# Fitting a nanobody to a loop and two helices of ClpS

The surface this nanobody covers consists of an acidic loop and two helices that mix hydrophobic and charged side chains. It belongs to ClpS, the ATP-dependent Clp protease adaptor, from Planctomycetota. Nothing here is measured: every structure and effect on binding is a computed prediction.

The target: MTTREPEIEHASSGSENATATATRPAPPRLDRLPPYKVLLHNDDVNEVGHVVASIVELTPLRKEEAFHRTVEAHETGVSLILVTHKERAELYRDQFRTKRLSVSIEPGE

The starting nanobody: QLQLVESGGGLVQAGGSMRLSCAASRNVIDQLVGWHRQAPGKQRELVAKIYDDVTLYADSVKGRFTISRDNTKNTVYLQMNSLKVEDTAVYYCAAPKFGGSLDYWGQGTQVTVSS

Predicted starting complex, target first:
């Protein structure tokens, strides 16, 4: 019940499986928190400026990348904003909903 | 409602330059504004887009075309340099919402590049 790995976003997470608890043994090479995609969907209500500003406010993306993600969603219907673990992805989805933007999450396979 | 009027098209020799203008009937600072083009027998393709001070270009025009805006004139420009025959097309200015179903499009301006 307590095998959940710490919430870590950066690339240092290993690919080895979790160990059975020992303080010093090699932990599982991969923390098996499954990646979740955070997907922004277009809509015919919001202006592009609001979308770009929302991405910059809520995520670590800078303005130029936020703009490119916005254009991708406009052109194709959906854009992958980022990949993170499930709880962080759920937070992003809820935060974007407060901006009246449509975000979904799905496992990252 | 928003109206867009393109101008500046015409005939130019390969290697030459041309500037297109897109005049908007009102301020478009919060909108994505850009240029698309359609060559005979081809599908319309993205050329360039601008929002505020950020831009995006199609790979085929990077380094040769520059999109810019003058908010005091509600006008978006496309500076086209080092023109090639394959740049021949009707160029359309557009200002869509975030989704594509409420598009404001101009009538288009013909650009013809001769060898």
């Amino acid at each position: 019940m307590t095998t959940r790995e710490p919430e870590i976003e950066h690339a240092s997470s290993g690919s080895e499986n979790a160990t059975a608890t020992a303080t010093r043994p090699a932990p599982p090479r991969l923390d098996r928190l499954p990646p979740y995609k955070v997907l922004l969907h277009n809509d015919d209500v919001n202006e592009v400026g609001h979308v770009v500003a929302s991405i910059v406010e809520l995520t670590p993306l800078r303005k130029e990348e936020a703009f490119h993600r916005t254009v991708e969603a406009h052109e194709t219907g959906v854009s992958l904003i980022l990949v993170t673990h499930k709880e962080r992805a759920e937070l992003y989805r809820d935060q974007f909903r407060t901006k009246r933007l449509s975000v979904s999450i799905e496992p990252g396979e | 409602q928003l109206q867009l009027v393109e101008s500046g098209g015409g005939l130019v020799q390969a290697g030459g330059s041309m500037r297109l203008s897109c005049a908007a009937s009102r301020n478009v600072i919060d909108q994505l504004v850009g240029w698309h083009r359609q060559a005979p027998g081809k599908q319309r393709e993205l050329v360039a887009k601008i929002y505020d001070d950020v831009t995006l270009y199609a790979d085929s025009v990077k380094g040769r075309f520059t999109i810019s805006r003058d908010n005091t004139k509600n006008t978006v420009y496309l500076q086209m340099n080092s023109l090639k025959v394959e740049d021949t097309a009707v160029y359309y200015c557009a200002a869509p919402k975030f989704g594509g179903s409420l598009d404001y499009w101009g009538q288009g301006t013909q650009v013809t590049v001769s060898s």

Numbering runs sequentially along each chain, not by an antibody scheme. All mutations are in the binder, and each candidate is built on and compared with the current lead, initially the starting nanobody.

## The binding loops and target F67

What do L to N at position 32, T to Q at position 55 and S to Y at position 101 do to binding? They are predicted to impair it. In the lead, L32 in CDR1 rests against target V48, F67 and H74, while the T55 backbone hydrogen-bonds to target H68 and S101 to target D44. The candidate cannot be placed reliably, so its contacts are unknown.

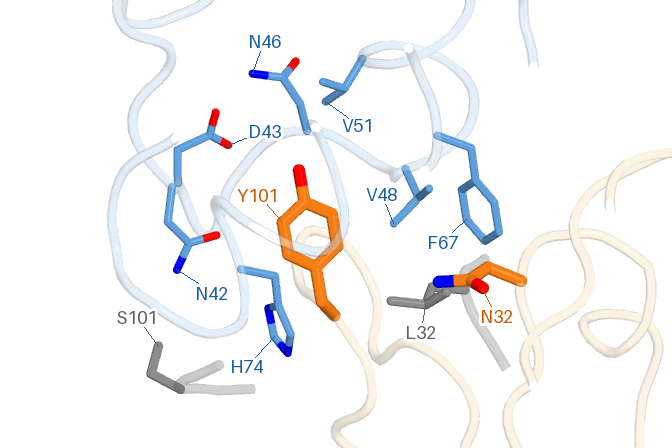
L to N at position 32 and S to Y at position 101 near target V48, F67 and H74, with old side chains gray, new ones orange and target residues blue. Only one of the repeated predictions is pictured each time, with dashes for its possible hydrogen bonds; the description keeps to bonds found in a majority of the models.

What should we expect from V to Y at position 54 and F to H at position 98? Binding is expected to improve, making this the current lead. In CDR2, tyrosine keeps valine's contacts with target K63, E64 and F67. In CDR3, histidine gives up phenylalanine's pocket between loop and helices and only grazes target D44 and E47. Salt bridges to target K63 vanish, but new hydrogen bonds may compensate: binder H36 to target E75, and binder D103 to target H74.

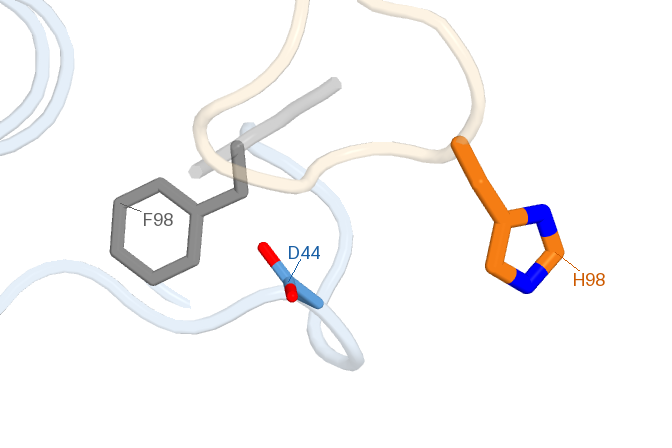
F to H at position 98 near target D44, with the old binder laid onto the new pose.

Do L to Y at position 32 and T to K at position 55 make a stronger binder? No, it is predicted to be far weaker, with no dependable pose. Binder T55 only brushes the target, whereas L32 nestles among target V48, F67, V71 and H74. Both candidates replacing this leucine become hard to place, suggesting that its size and hydrophobicity matter.

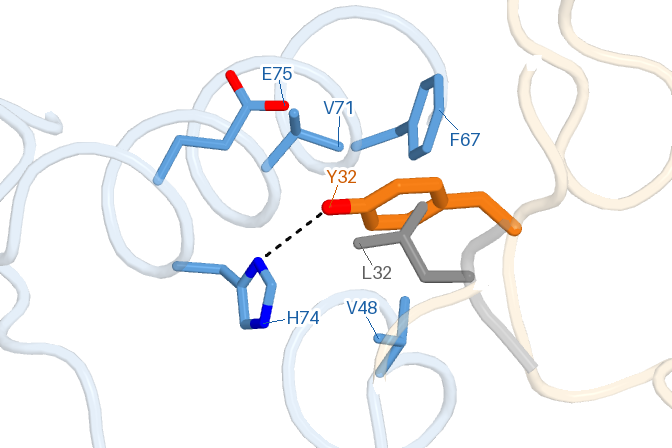
L to Y at position 32 among target V48, F67, V71 and H74.

How about Y to L at position 54 with L to N at position 102? Predicted binding improves greatly, and both carry forward. Binder L54 still meets target K63 and F67, while N102 loses a faint contact with target D44. Leucine may fit the helix better, and asparagine may suit solvent exposure, but the contacts do not explain so large a gain.

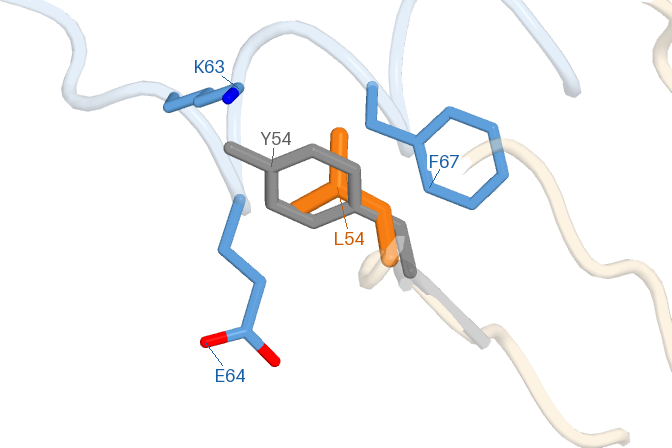
Y to L at position 54 beside target K63, E64 and F67.

## CDR2 against the helices

What follows from Y to F at position 51, L to D at position 54 and S to D at position 101? Binding is expected to fall sharply. Phenylalanine lacks the hydroxyl that bonds to the backbone of target G49. Binder D54 gains a salt bridge to target K63, but brings charge beside target F67. Binder D101 trades a backbone bond with target D43 for likely repulsion from target D44.

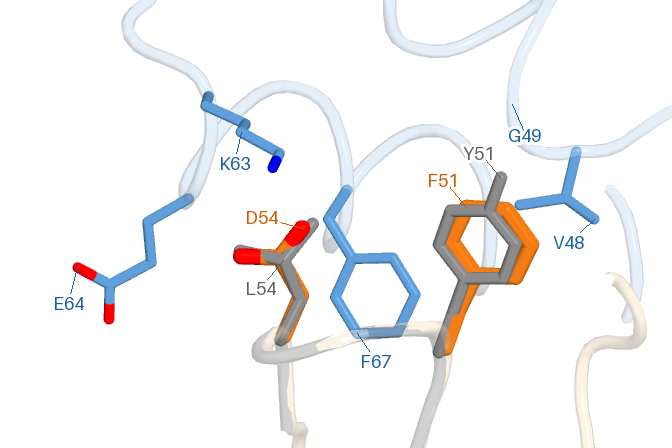
Y to F at position 51 and L to D at position 54 near target G49, K63 and F67.

Is binding stronger with Y to L at position 51 and D to Q at position 103? No, it is modelled as weaker. Leucine still touches target V48 and F67 but loses G49, and glutamine leans on target H74 without aspartate's hydrogen bond. Either loss could contribute.

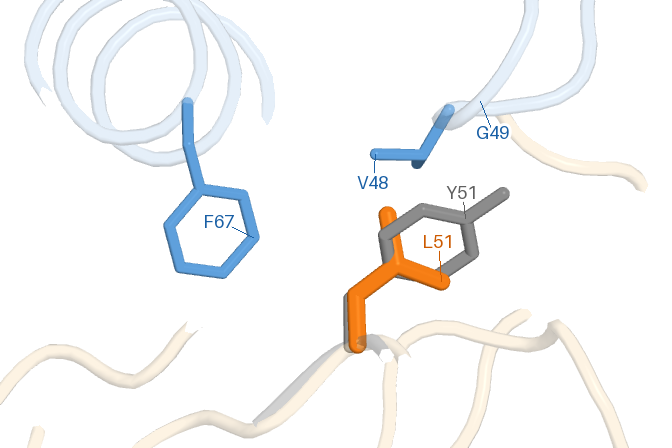
Y to L at position 51 beside target V48, G49 and F67.

And Y to L at position 51 with K to L at position 97? This badly impairs predicted binding. Target G49 is lost again, while neither residue at binder position 97 makes a lasting contact. The steeper drop casts suspicion on L97, though the contacts cannot say why.

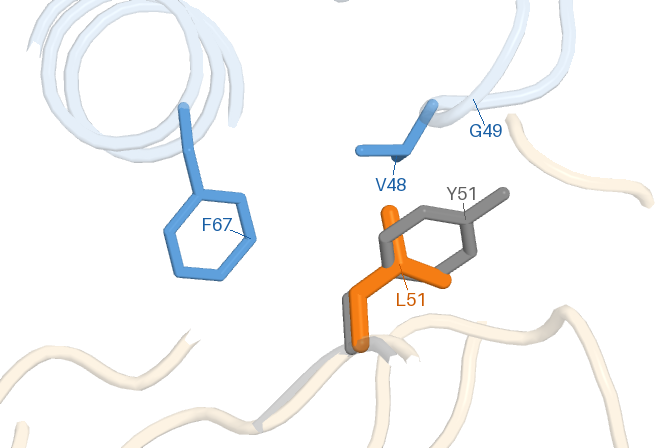
Y to L at position 51, with target V48, G49 and F67.

## The pocket beside the acidic loop

What is the effect of G to I at position 99 and D to Q at position 103? Essentially none is expected, and the lead stays. Where glycine skims the loop, isoleucine reaches target N42, D43, V48 and V51, its backbone bonding to target N46 and H74. Binder Q103 loses the bond to target H74, possibly offsetting that gain.

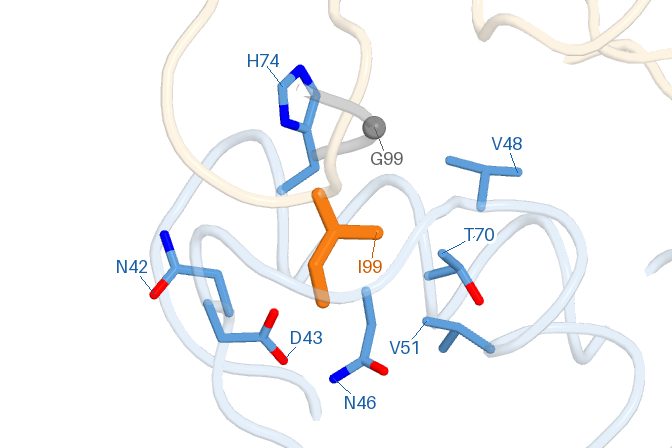
G to I at position 99 near target N42, N46 and V51, with the old binder laid onto the new pose.

Do Q to D at position 31, Y to L at position 51 and G to I at position 99 strengthen binding? Yes, the prediction is stronger, and this becomes the current lead. Binder I99 sits against target N42, N46, V51 and H74, with backbone bonds to target D43, D44 and N46. Binder K97 now lies along target E47 and bonds backbone to backbone with target V48. Position 31 makes no steady contact either way, and L51 again loses target G49, so a better seated CDR3 is a plausible cause, though no mutation is isolated.

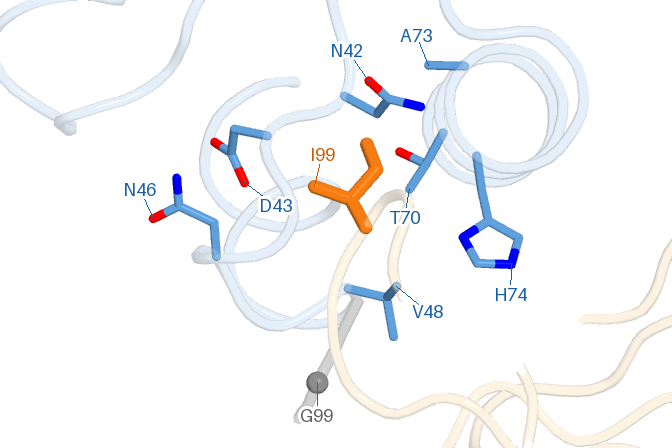
G to I at position 99 near target N42, N46 and H74, with the old binder laid onto the new pose.

What do K to L at position 97, H to S at position 98 and D to E at position 103 do? They severely impair computed binding. Binder L97 loses target E47 and V48, and the small serine reaches only target D43 and D44, where histidine spans D44 through E47. A new hydrogen bond from E103 to target H74 apparently cannot compensate.

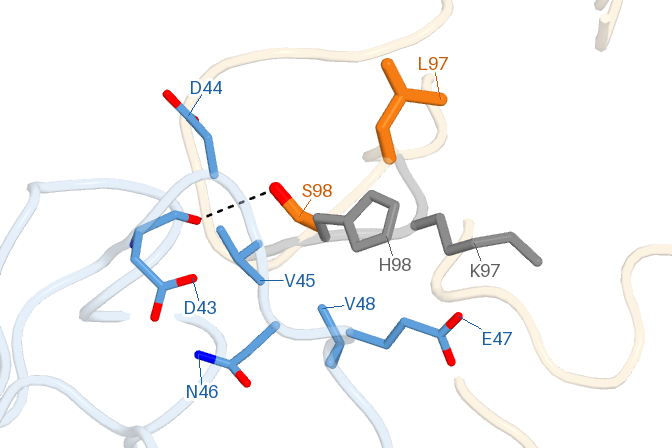
H to S at position 98 and K to L at position 97 along target D43 through V48.

What should K to L at position 97 with S to P at position 101 bring? A large loss of binding is expected. Proline, like serine, touches the target only lightly. Leucine loses the backbone bond to target V48, and binder L32, K49 and L51 each shed a contact, suggesting a wider loosening.

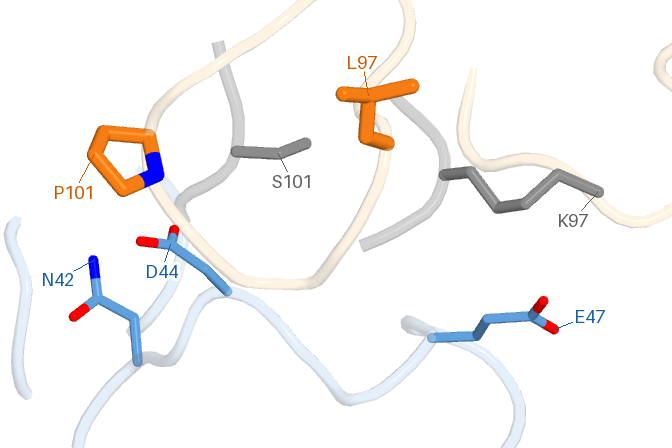
K to L at position 97 and S to P at position 101 near target N42, D44 and E47.

Is binding tighter with S to P at position 101 and D to Q at position 103? No, it is predicted to be equivalent, so neither is kept. Both positions remain peripheral, while binder I99 gains packing against target D43 and T70 but loses backbone bonds to target D43 and D44. Proline looks tolerable, which points to L97 in the previous candidate.

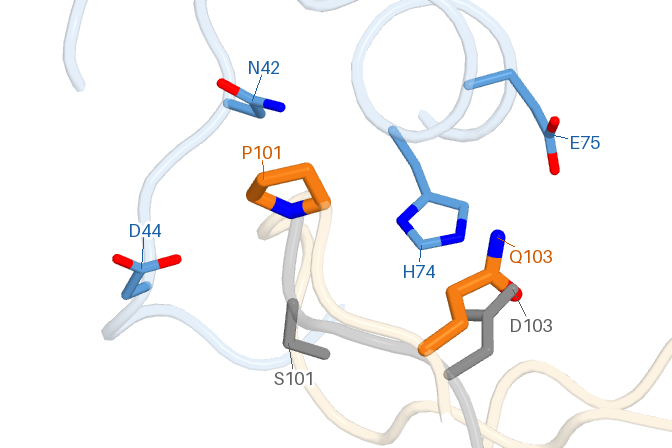
S to P at position 101 and D to Q at position 103 near target D44, H74 and E75.

## Along the helix from target K63 to H74

How do L to D at position 54 and L to V at position 56 affect binding? They are predicted to impair it. Valine keeps leucine's partners, target F67, H68 and V71, while aspartate again forms a salt bridge with target K63. Both D54 candidates lose ground, hinting that hydrophobic cover for target F67 outweighs that bridge.

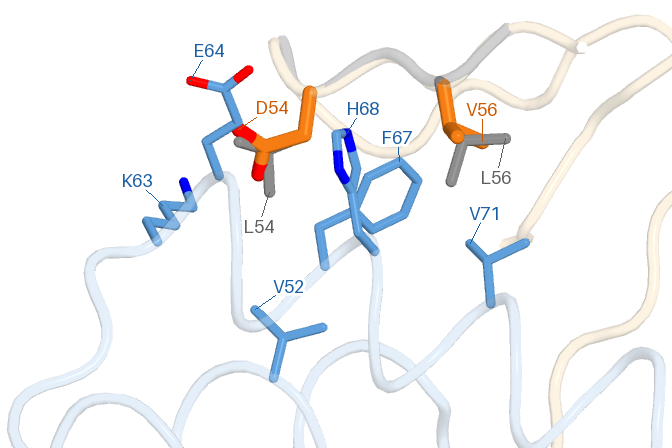
L to D at position 54 and L to V at position 56 against target K63, F67, H68 and V71.

What comes of P to A at position 96 with S to P at position 101? Binding is expected to improve, and the pair joins the current lead. Alanine eases away from target H74, and P101 remains a glancing contact. Binder I99 loses backbone bonds to target D43 and D44, but gains packing against target D43 and A73 and a backbone bond to target H74. Similar shifts accompany P101 earlier without benefit, so A96 may help the loop settle.

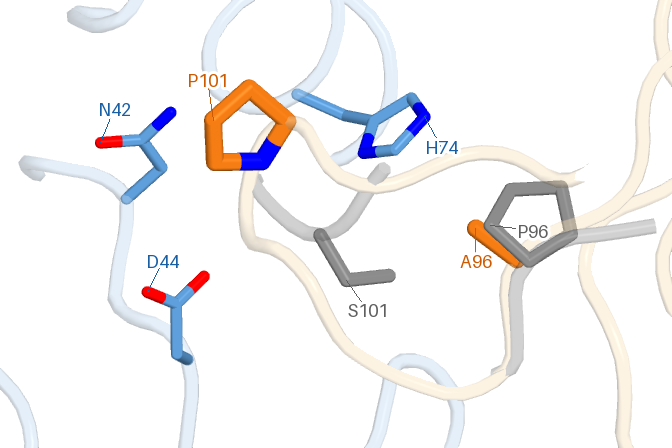
S to P at position 101 and P to A at position 96 near target N42, D44 and H74.

## CDR3 along the acidic loop

Do A to G at position 96 and K to A at position 97 make a stronger binder? No, it is modelled as about equal, and the lead stands. Glycine gives up only faint contacts. Alanine loses target E47 but keeps the backbone bond to target V48, suggesting that this bond matters more than lysine's charge.

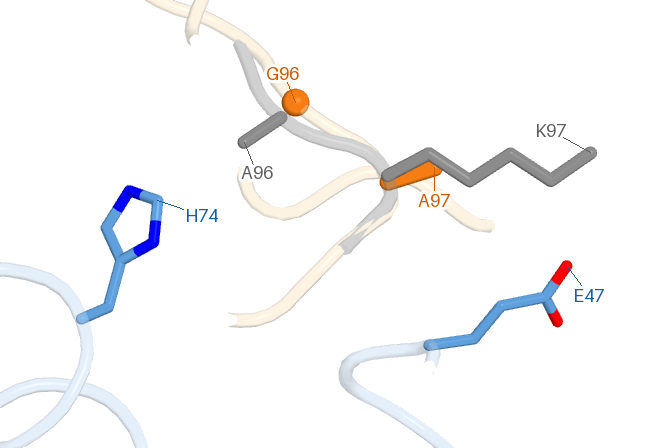
K to A at position 97 and A to G at position 96 near target E47 and H74.

What about H to N at position 98 with N to S at position 102? No real effect is predicted, and neither carries forward. Binder N98 still lies against target D44 and N46 and adds a hydrogen bond to the D44 backbone, perhaps balancing the bond to that residue lost at position 102.

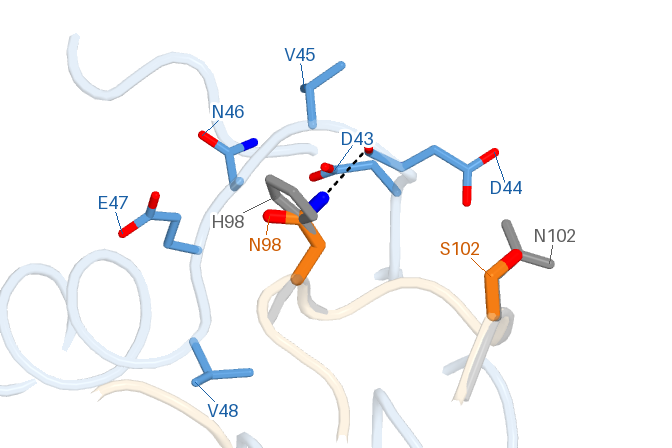
H to N at position 98 and N to S at position 102 along target D43 through V48.

## The whole interface

The best design is the lead that acquires A96 and P101, and it also carries D31, L51, L54, H98, I99 and N102. It is predicted to bind far better than the start, with a confidently modelled interface.

Its sequence: QLQLVESGGGLVQAGGSMRLSCAASRNVIDDLVGWHRQAPGKQRELVAKILDDLTLYADSVKGRFTISRDNTKNTVYLQMNSLKVEDTAVYYCAAAKHIGPNDYWGQGTQVTVSS

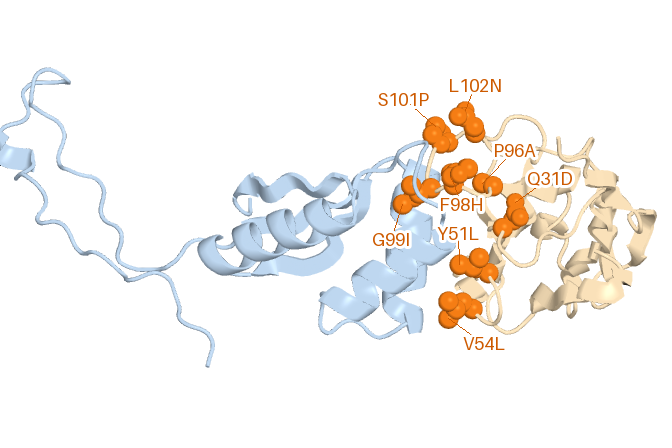
The final complex, with the target pale blue, the binder pale orange and side chains that differ from the start as orange spheres.

The predictions favor hydrophobic cover around target F67, supplied by binder leucines 32, 51, 54 and 56, with binder K49 and H36 pairing with target E75. In CDR3, they favor isoleucine at 99 in the pocket between loop and helices, histidine or asparagine at 98, and backbone hydrogen bonds from 97, 99 and 100. Lysine or alanine serves at 97, and a small residue at 96 goes well with proline at 101.

They disfavor leucine at 97, asparagine or tyrosine at 32, and aspartate at 54 or 101, although each of these appears only alongside other mutations. Overall, the modelled ClpS surface seems to reward snug packing and backbone pairing more than added salt bridges.